# Side-chain recognition between a minibinder and a bacterial ATPase

A methionine, set in a short helix between an arginine and a lysine, marked the binding site on this ATPase from Pseudomonadota. The partner was a 90-residue minibinder. All structures and binding changes described here came from computational modelling, and none was measured.

Target sequence, possibly one domain of the protein: MTAQDPAPPPRRDRAIHELVHDPYRMRAKPSGPAACPSCGAVYEAGRWQWKKAAAPGAEDVTCPACLRIRDRVPAGEITLSGGFLKQHREDIEALVRHTEEAEKAEHPLNRIMDMEWRGGKLEITTTDIHVARRIGHALYAAYRGTLRYRQPAEDYHIRVTWDREA

Starting binder: QEEEDDEERELTEEEIEERERRHYQREELENALFEFLDDIENDPEENIYLTEEDYKELAEAFKRFVKNGGTAEEFREYLREFREYLRRRQ

Predicted structure:
Amino acid sequence: MTAQDPAPPPRRDRAIHELVHDPYRMRAKPSGPAACPSCGAVYEAGRWQWKKAAAPGAEDVTCPACLRIRDRVPAGEITLSGGFLKQHREDIEALVRHTEEAEKAEHPLNRIMDMEWRGGKLEITTTDIHVARRIGHALYAAYRGTLRYRQPAEDYHIRVTWDREA
Amino acid sequence: QEEEDDEERELTEEEIEERERRHYQREELENALFEFLDDIENDPEENIYLTEEDYKELAEAFKRFVKNGGTAEEFREYLREFREYLRRRQ
């Protein structure tokens, strides 16, 4: 049986915490310099970034993207379908990966979590809304087809569908 | 609409572009706010102390900038002025 620690004192900065719509950003906010042991992203000056080395004394803190991956809680869900997809699998996967690489280079927390073929469709999950939208736009720009975006009213989440029959 | 996802609706291109613009604007404002807070909390040469009321004022200012479409540059200027107020108050 576990002993309970005393409850933490009320937070003085509660009003700040309530501002952030992406709950993972606040759950993973470091109190000072930090580095993510899972992906190597470095937190400095209020944001996560790619740097060769964290500041001296940096703490190990799992970044918001790696936390979403661990928890399997995507911000974006993308579904690709249609006969064109099946005939161009390698080219489409390459475009999706290239688009992610470009986005991740500038925004370390914007990544693909998973990419799986299911029943002739390609299902993609992402750690952020923007990278999901960018992938959909890249597919439409390159191949046209039918692109749709849907968002729930209450959640930090986007669903993207892209379909091309021929 | 009997499905669990029936509260979702399809967005027009115009709506998604506007939401993306607001998403980036809000993200930039958040980054500016957290940079400011990190600077205050980790600056050993400045003896600046934030009260609960200061956090509430910062949150209200953030909300005003989001609502009014303020830029991160404008918000950073507000934050610089707020920092001067904090220094004077000591």

In the starting model, the binder's first helix ran from target His130 and Tyr149 across to Ile16, Val20, Met26 and Lys29. Its second helix lay against the target stretch from Arg12 to Leu19. Each variant was made from the baseline, the best design up to that point, and compared with it. All substitutions were in the binder.

1. The first variant, Asn31His + Asp38Gln + Tyr55Ala, had a looser predicted hold on the target. Binder Asn31 had hydrogen-bonded to target Arg25, and Tyr55 had rested on target Arg12, Asp13 and Ile16. Binder Asp38 had formed a salt bridge with target Lys29 and hydrogen bonds to Tyr43 and the Gly46 backbone. The variant could not be placed reliably, and the lost charge, the lost ring or the bulkier histidine could each have contributed.

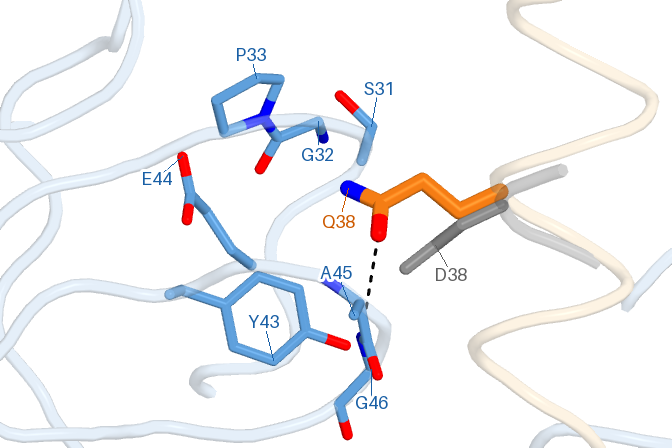
Binder Asp38Gln near target Tyr43, Ala45 and Gly46, with the old side chain in gray, the new one in orange and target residues in blue. These views use one predicted model apiece and draw its polar contacts as dashes; the text follows the consensus of the predictions, so the two can differ.

2. Predicted binding of the Leu11Ile + Glu27Gln + Phe34Tyr variant was severely impaired. Binder Leu11 had shared a backbone hydrogen bond with target Tyr149, while Glu27 had only grazed target Arg25. Binder Phe34 had nestled among target Ile16, Val20, Met26 and Lys29. An added hydroxyl might suit such largely nonpolar surroundings poorly, but no dependable complex emerged to test that inference.

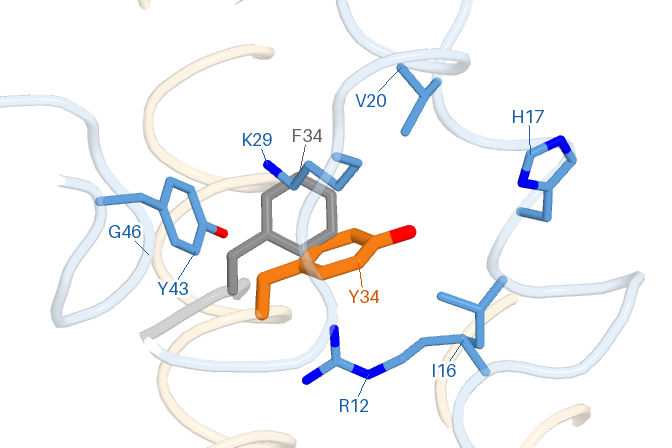
Binder Phe34Tyr beside target Ile16, Val20, Lys29 and Tyr43.

3. Introducing Asn31Asp + Phe34Gln + Lys56Asp gave much looser predicted binding. Binder Lys56 had scarcely reached target Ala15, and aspartate at position 31 could in principle still pair with target Arg25. Replacing the Phe34 ring with a polar amide was therefore the likeliest cause, although the substitutions were not separated and the binding geometry was uncertain.

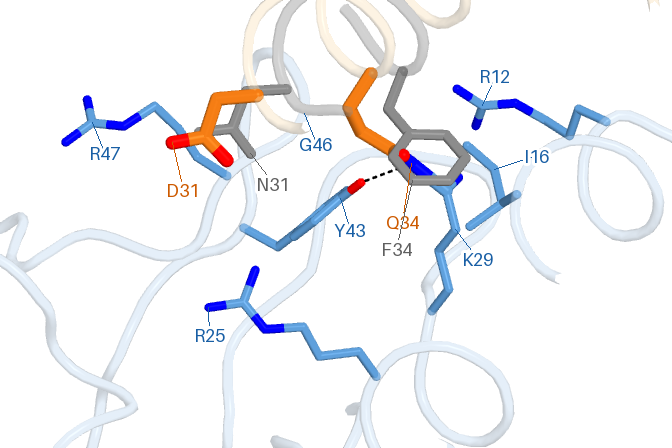
Binder Phe34Gln + Asn31Asp with target Ile16, Arg25, Lys29 and Arg47.

4. A single substitution, Phe34Asp, brought a steep decline in computed binding. No trustworthy arrangement of the two chains was found. Aspartate probably failed twice over, being too short to cover target Ile16, Val20 and Met26 and costly to strip of water beside them.

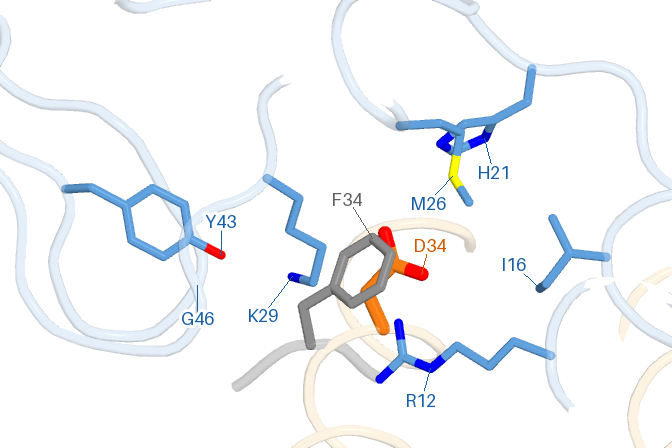
Binder Phe34Asp near target Ile16, Met26 and Lys29.

5. With Leu33Ala, the binder's modelled hold was looser. The leucine had leaned on target Ile16, next to binder Phe34. The variant's position on the target was unresolved, but a lone methyl group presumably left part of that hydrophobic surface uncovered.

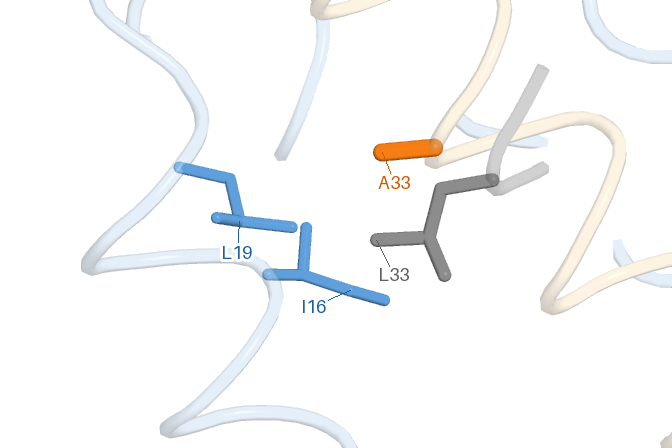
Binder Leu33Ala opposite target Ile16 and Leu19.

6. The Glu8Asp variant was essentially unchanged in predicted binding. In the binder's N-terminal loop, Glu8 had touched target Gln151 and formed a salt bridge with Arg159, whereas Asp8 paired with target Arg148. Elsewhere, binder Glu20 met target Arg134, binder His23 left target Tyr156, and binder Asp38 lost its bridge to target Lys29. One arginine seemed to serve the loop about as well as another, and the starting design remained the baseline.

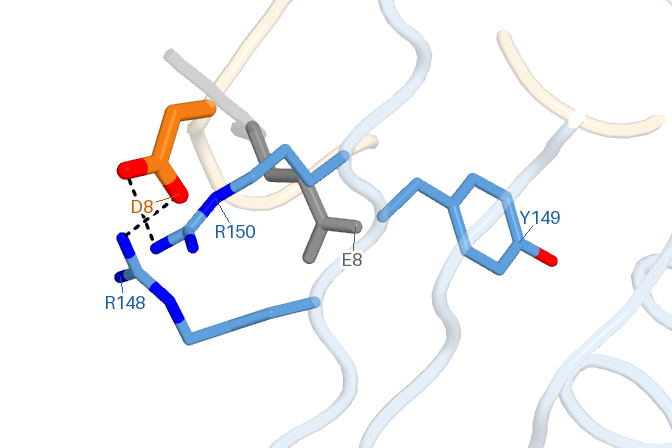
Binder Glu8Asp near target Arg148, Tyr149 and Arg150, with the old binder superimposed on the new pose.

7. When Glu20Leu + Tyr24His + Glu35Val was introduced, predicted binding loosened. Binder Glu20 had hydrogen-bonded to target His130 and paired with Arg133. Binder Tyr24 had also lain against target His130, and Glu35 against target Ala45. Leucine could supply neither polar interaction at position 20, but without a reliable model of the complex the loss could not be assigned.

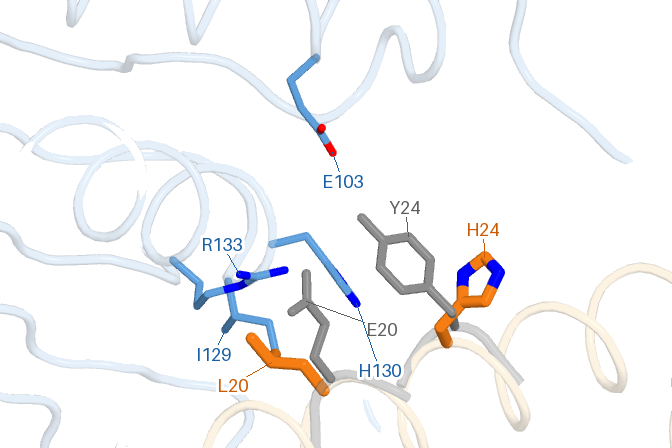
Binder Glu20Leu + Tyr24His facing target Glu103, His130 and Arg133.

8. The binder next received Arg9Trp + Ile16Leu + His23Val, and predicted binding improved. Binder Arg9 had only brushed the target, whereas Trp9 lay against target Tyr149 and Arg150. Binder Leu16 kept the isoleucine's contact with target Tyr149 and also reached His137 and Leu147. Binder Val23 retained target His130 but gave up Tyr156. Broader nonpolar packing around Tyr149 plausibly explained the gain, and all three substitutions entered the baseline.

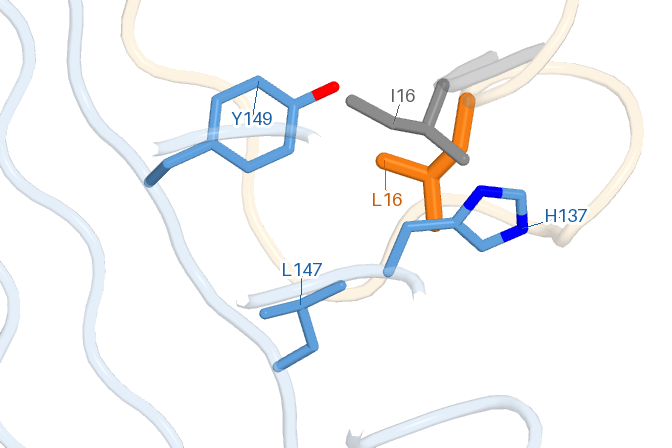
Binder Ile16Leu with target His137, Leu147 and Tyr149, the old binder overlaid on the new pose.

9. Glu30Asp left the binder with a far looser predicted hold. The glutamate, in the first helix, had formed a salt bridge with target Arg25. Shortening it by one methylene preserved the charge but may have held it too near target Leu19 and Val20. This remained conjecture, since the variant yielded no credible complex.

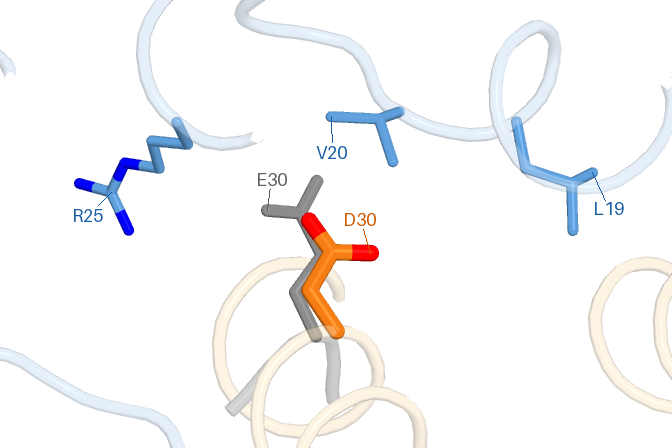
Binder Glu30Asp near target Leu19, Val20 and Arg25.

10. The Glu10Leu + Tyr24Arg variant showed improved computed binding. Binder Leu10 surrendered the glutamate's salt bridge to target Arg148 and found no lasting partner. In the baseline, binder Tyr24 had hydrogen-bonded to target Glu103, Asn110 and His130. Arg24 instead formed a salt bridge with Glu103, hydrogen-bonded to His107 and lay along His130, though close to the like charge of target Arg134. Binder Glu20 also paired with target Arg133, and binder Glu27 engaged target His130. These interactions apparently outweighed the costs, and both substitutions were carried forward.

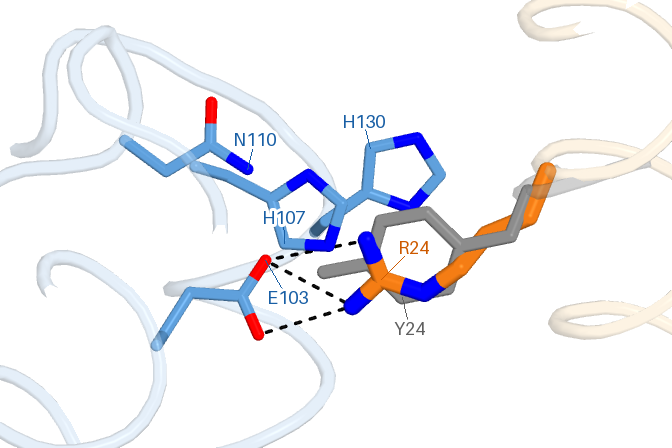
Binder Tyr24Arg among target Glu103, His107, Asn110 and His130.

11. Introducing Glu20Met + Phe34Leu + Tyr49Glu led to looser modelled binding. Binder Met20 merely touched target Arg133, losing that salt bridge and the hydrogen bond to target His130. Binder Leu34 kept target Arg25 and Met26 but fell short of Val20, Lys29 and Gly46, which the ring had reached. Binder Glu49 replaced packing against target Arg12 with a salt bridge. That pairing and some new hydrogen bonds to the target backbone apparently did not repay the losses.

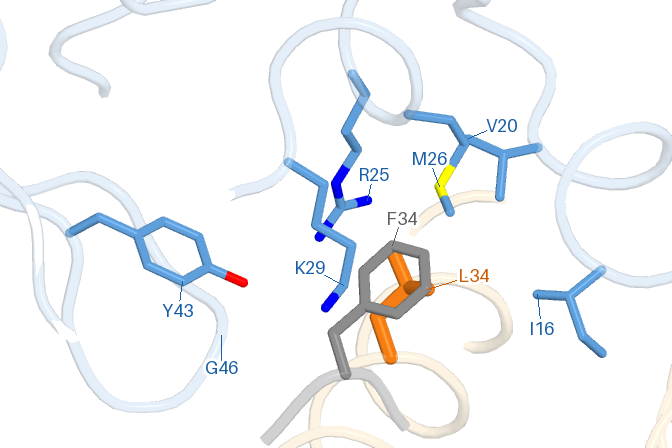
Binder Phe34Leu amid target Val20, Arg25, Met26 and Lys29.

12. The substitutions Trp9Arg + Asn31Asp produced a decline in predicted binding. Binder Trp9 had spread over target Arg148, Tyr149 and Arg150, while the restored arginine made no persistent contact. Binder Asp31 turned a hydrogen bond with target Arg25 into a salt bridge and stayed against Arg47. Since that exchange looked harmless, removal of the indole was the more probable cause.

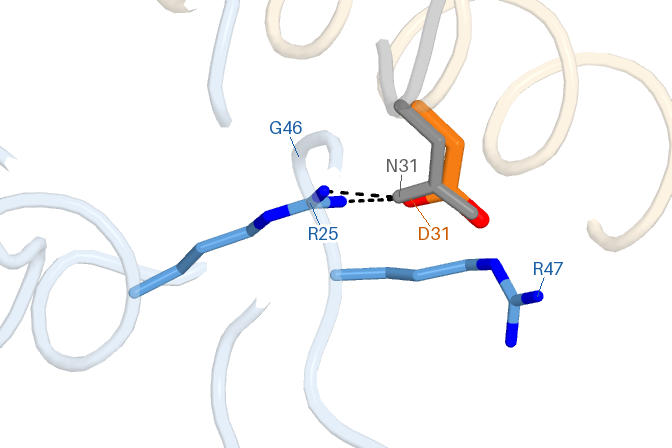
Binder Asn31Asp beside target Arg25, Gly46 and Arg47.

13. Phe34Asp, now made in the newer baseline, had a far looser predicted hold. The ring had contacted target Val20, Arg25, Met26, Lys29 and Gly46, and without it the binder again could not be positioned with confidence. Neither the nearby positive charges nor the gains made elsewhere appeared to compensate for an acid here.

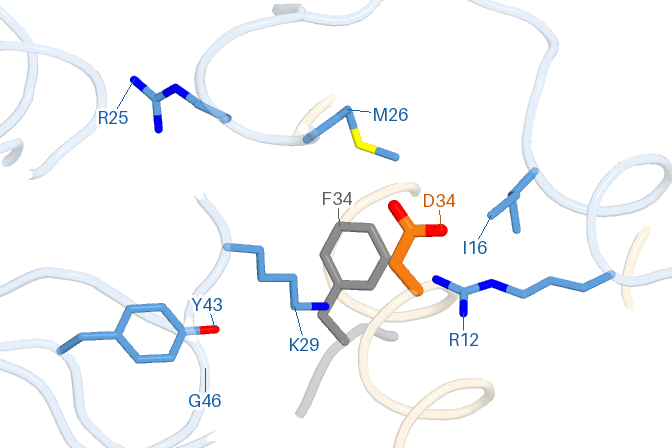
Binder Phe34Asp with target Arg25, Met26, Lys29 and Gly46.

14. Computed binding of the Glu41Met + Tyr55Phe variant was about the same. Binder Glu41 had only skimmed target Ser31, and Met41 had no stable partner. In the second helix, binder Phe55 covered target Arg12, Asp13 and Ile16 just as the tyrosine had, suggesting that the hydroxyl added little. The baseline was retained.

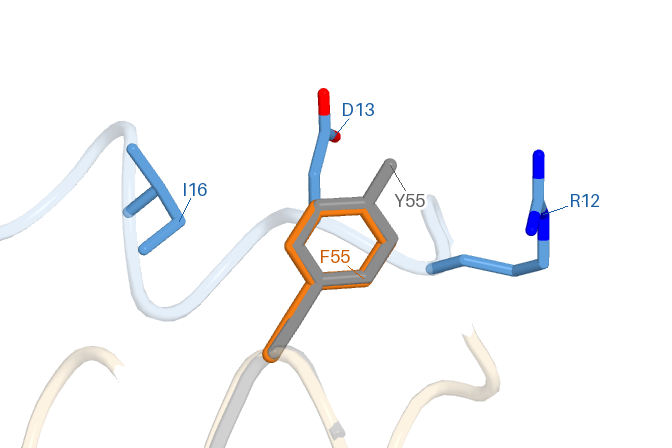
Binder Tyr55Phe against target Arg12, Asp13 and Ile16.

15. With Asp6Gly + Glu8Asp + Glu13Ile introduced, predicted binding held steady. Binder position 6 stayed clear of the target, and position 8 made only glancing contact with either acid. Binder Ile13 settled against target Tyr140, which the glutamate had hardly reached, and binder Phe34 regained target Ile16. The added packing brought no clear benefit, and the substitutions were not kept.

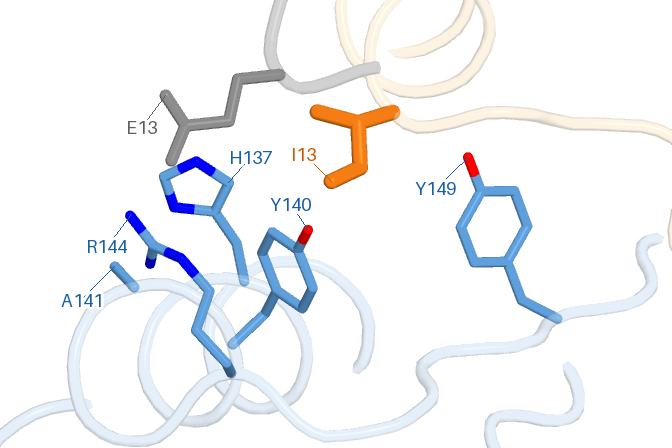
Binder Glu13Ile near target His137, Tyr140 and Arg144.

16. The substitution Glu30Leu gave an improvement in predicted binding. Binder Leu30 abandoned the salt bridge with target Arg25 and rested on Val20, while binder Phe34 traded contact with target Arg25 for Ile16. Farther off, binder Trp9 lost target Arg150, and binder Glu20 its bridge to target Arg133. Together with Glu30Asp, this suggested a hydrophobic site that tolerated an acid only if it was long enough to reach out to the arginine. Leu30 joined the baseline.

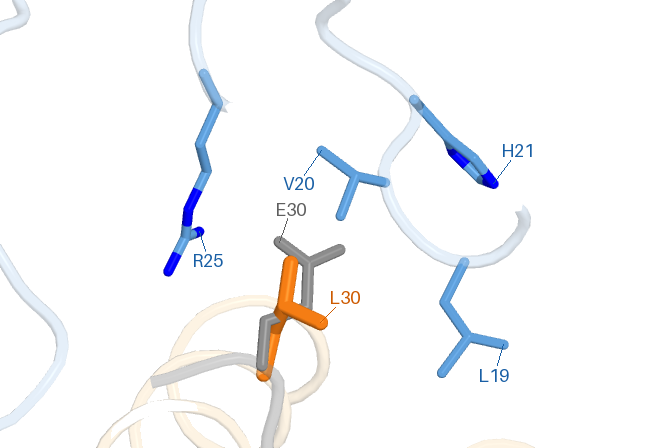
Binder Glu30Leu beside target Leu19, Val20, His21 and Arg25.

17. Under Glu27Val + Phe34Tyr + Tyr55Phe, the modelled hold was far looser. Binder Glu27 had by then become the salt-bridge partner of target Arg25, a role valine could not fill, and Phe34 had sat among target Ile16, Val20, Met26, Lys29 and Gly46. Since Tyr55Phe had been tolerated earlier, suspicion fell on the other two substitutions, but no reliable complex was obtained to distinguish them.

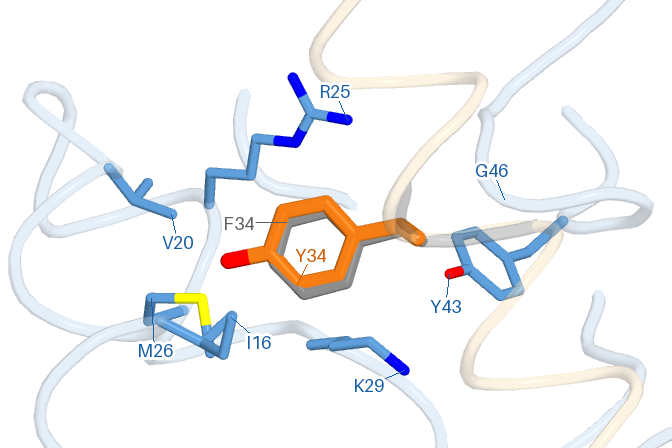
Binder Phe34Tyr near target Ile16, Val20, Met26 and Lys29, with the variant superimposed on the earlier design's pose.

The best design overall was variant 16, which carried Arg9Trp + Glu10Leu + Ile16Leu + His23Val + Tyr24Arg + Glu30Leu. Its predicted binding was far better than that of the starting design, and its interface was modelled with confidence.

Final binder: QEEEDDEEWLLTEEELEERERRVRQREELLNALFEFLDDIENDPEENIYLTEEDYKELAEAFKRFVKNGGTAEEFREYLREFREYLRRRQ

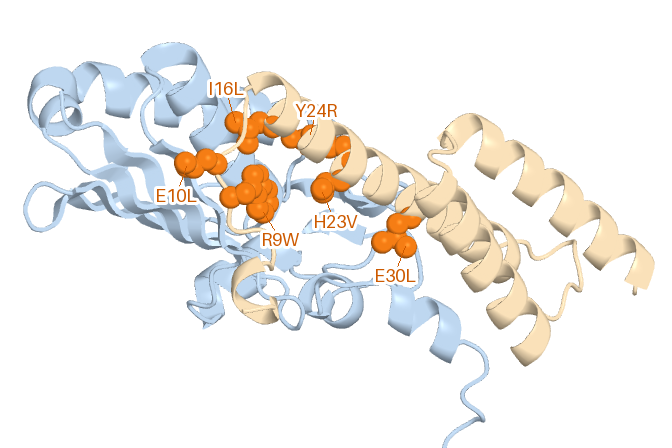
The whole final complex, with the target in pale blue, the binder in pale orange and side chains that differ from the start as orange spheres.

Above all, the predictions favored a hydrophobic binder face over target Ile16, Leu19, Val20 and Met26. Phe34 was its center, supported by leucines at 30, 33 and 37 and an aromatic ring at 55. Binder Ala59, Phe62 and Lys63 also covered target Leu19 but were never varied.

At the other end of the first helix, the predictions favored binder Leu16 against target His137, Tyr140 and Tyr149, Val23 against target His130, and Arg24 paired with target Glu103. These came in groups, so their separate contributions were unknown. Trp9 also appeared helpful, although it kept no steady contact in the final model. Binder acids at 8, 27 and 38 met the target's positive charges at Arg148 and Arg150, Arg25, and Lys29, respectively.

The substitutions that the predictions most clearly advised against were aspartate at 30 or 34 and alanine at 33. Every variant that replaced Phe34, even with tyrosine or leucine, lost predicted binding, as did both that made position 20 nonpolar, though these all carried other substitutions apart from Phe34Asp. In the models, this target rewarded close nonpolar packing at the center of the site, with charges kept to the rim.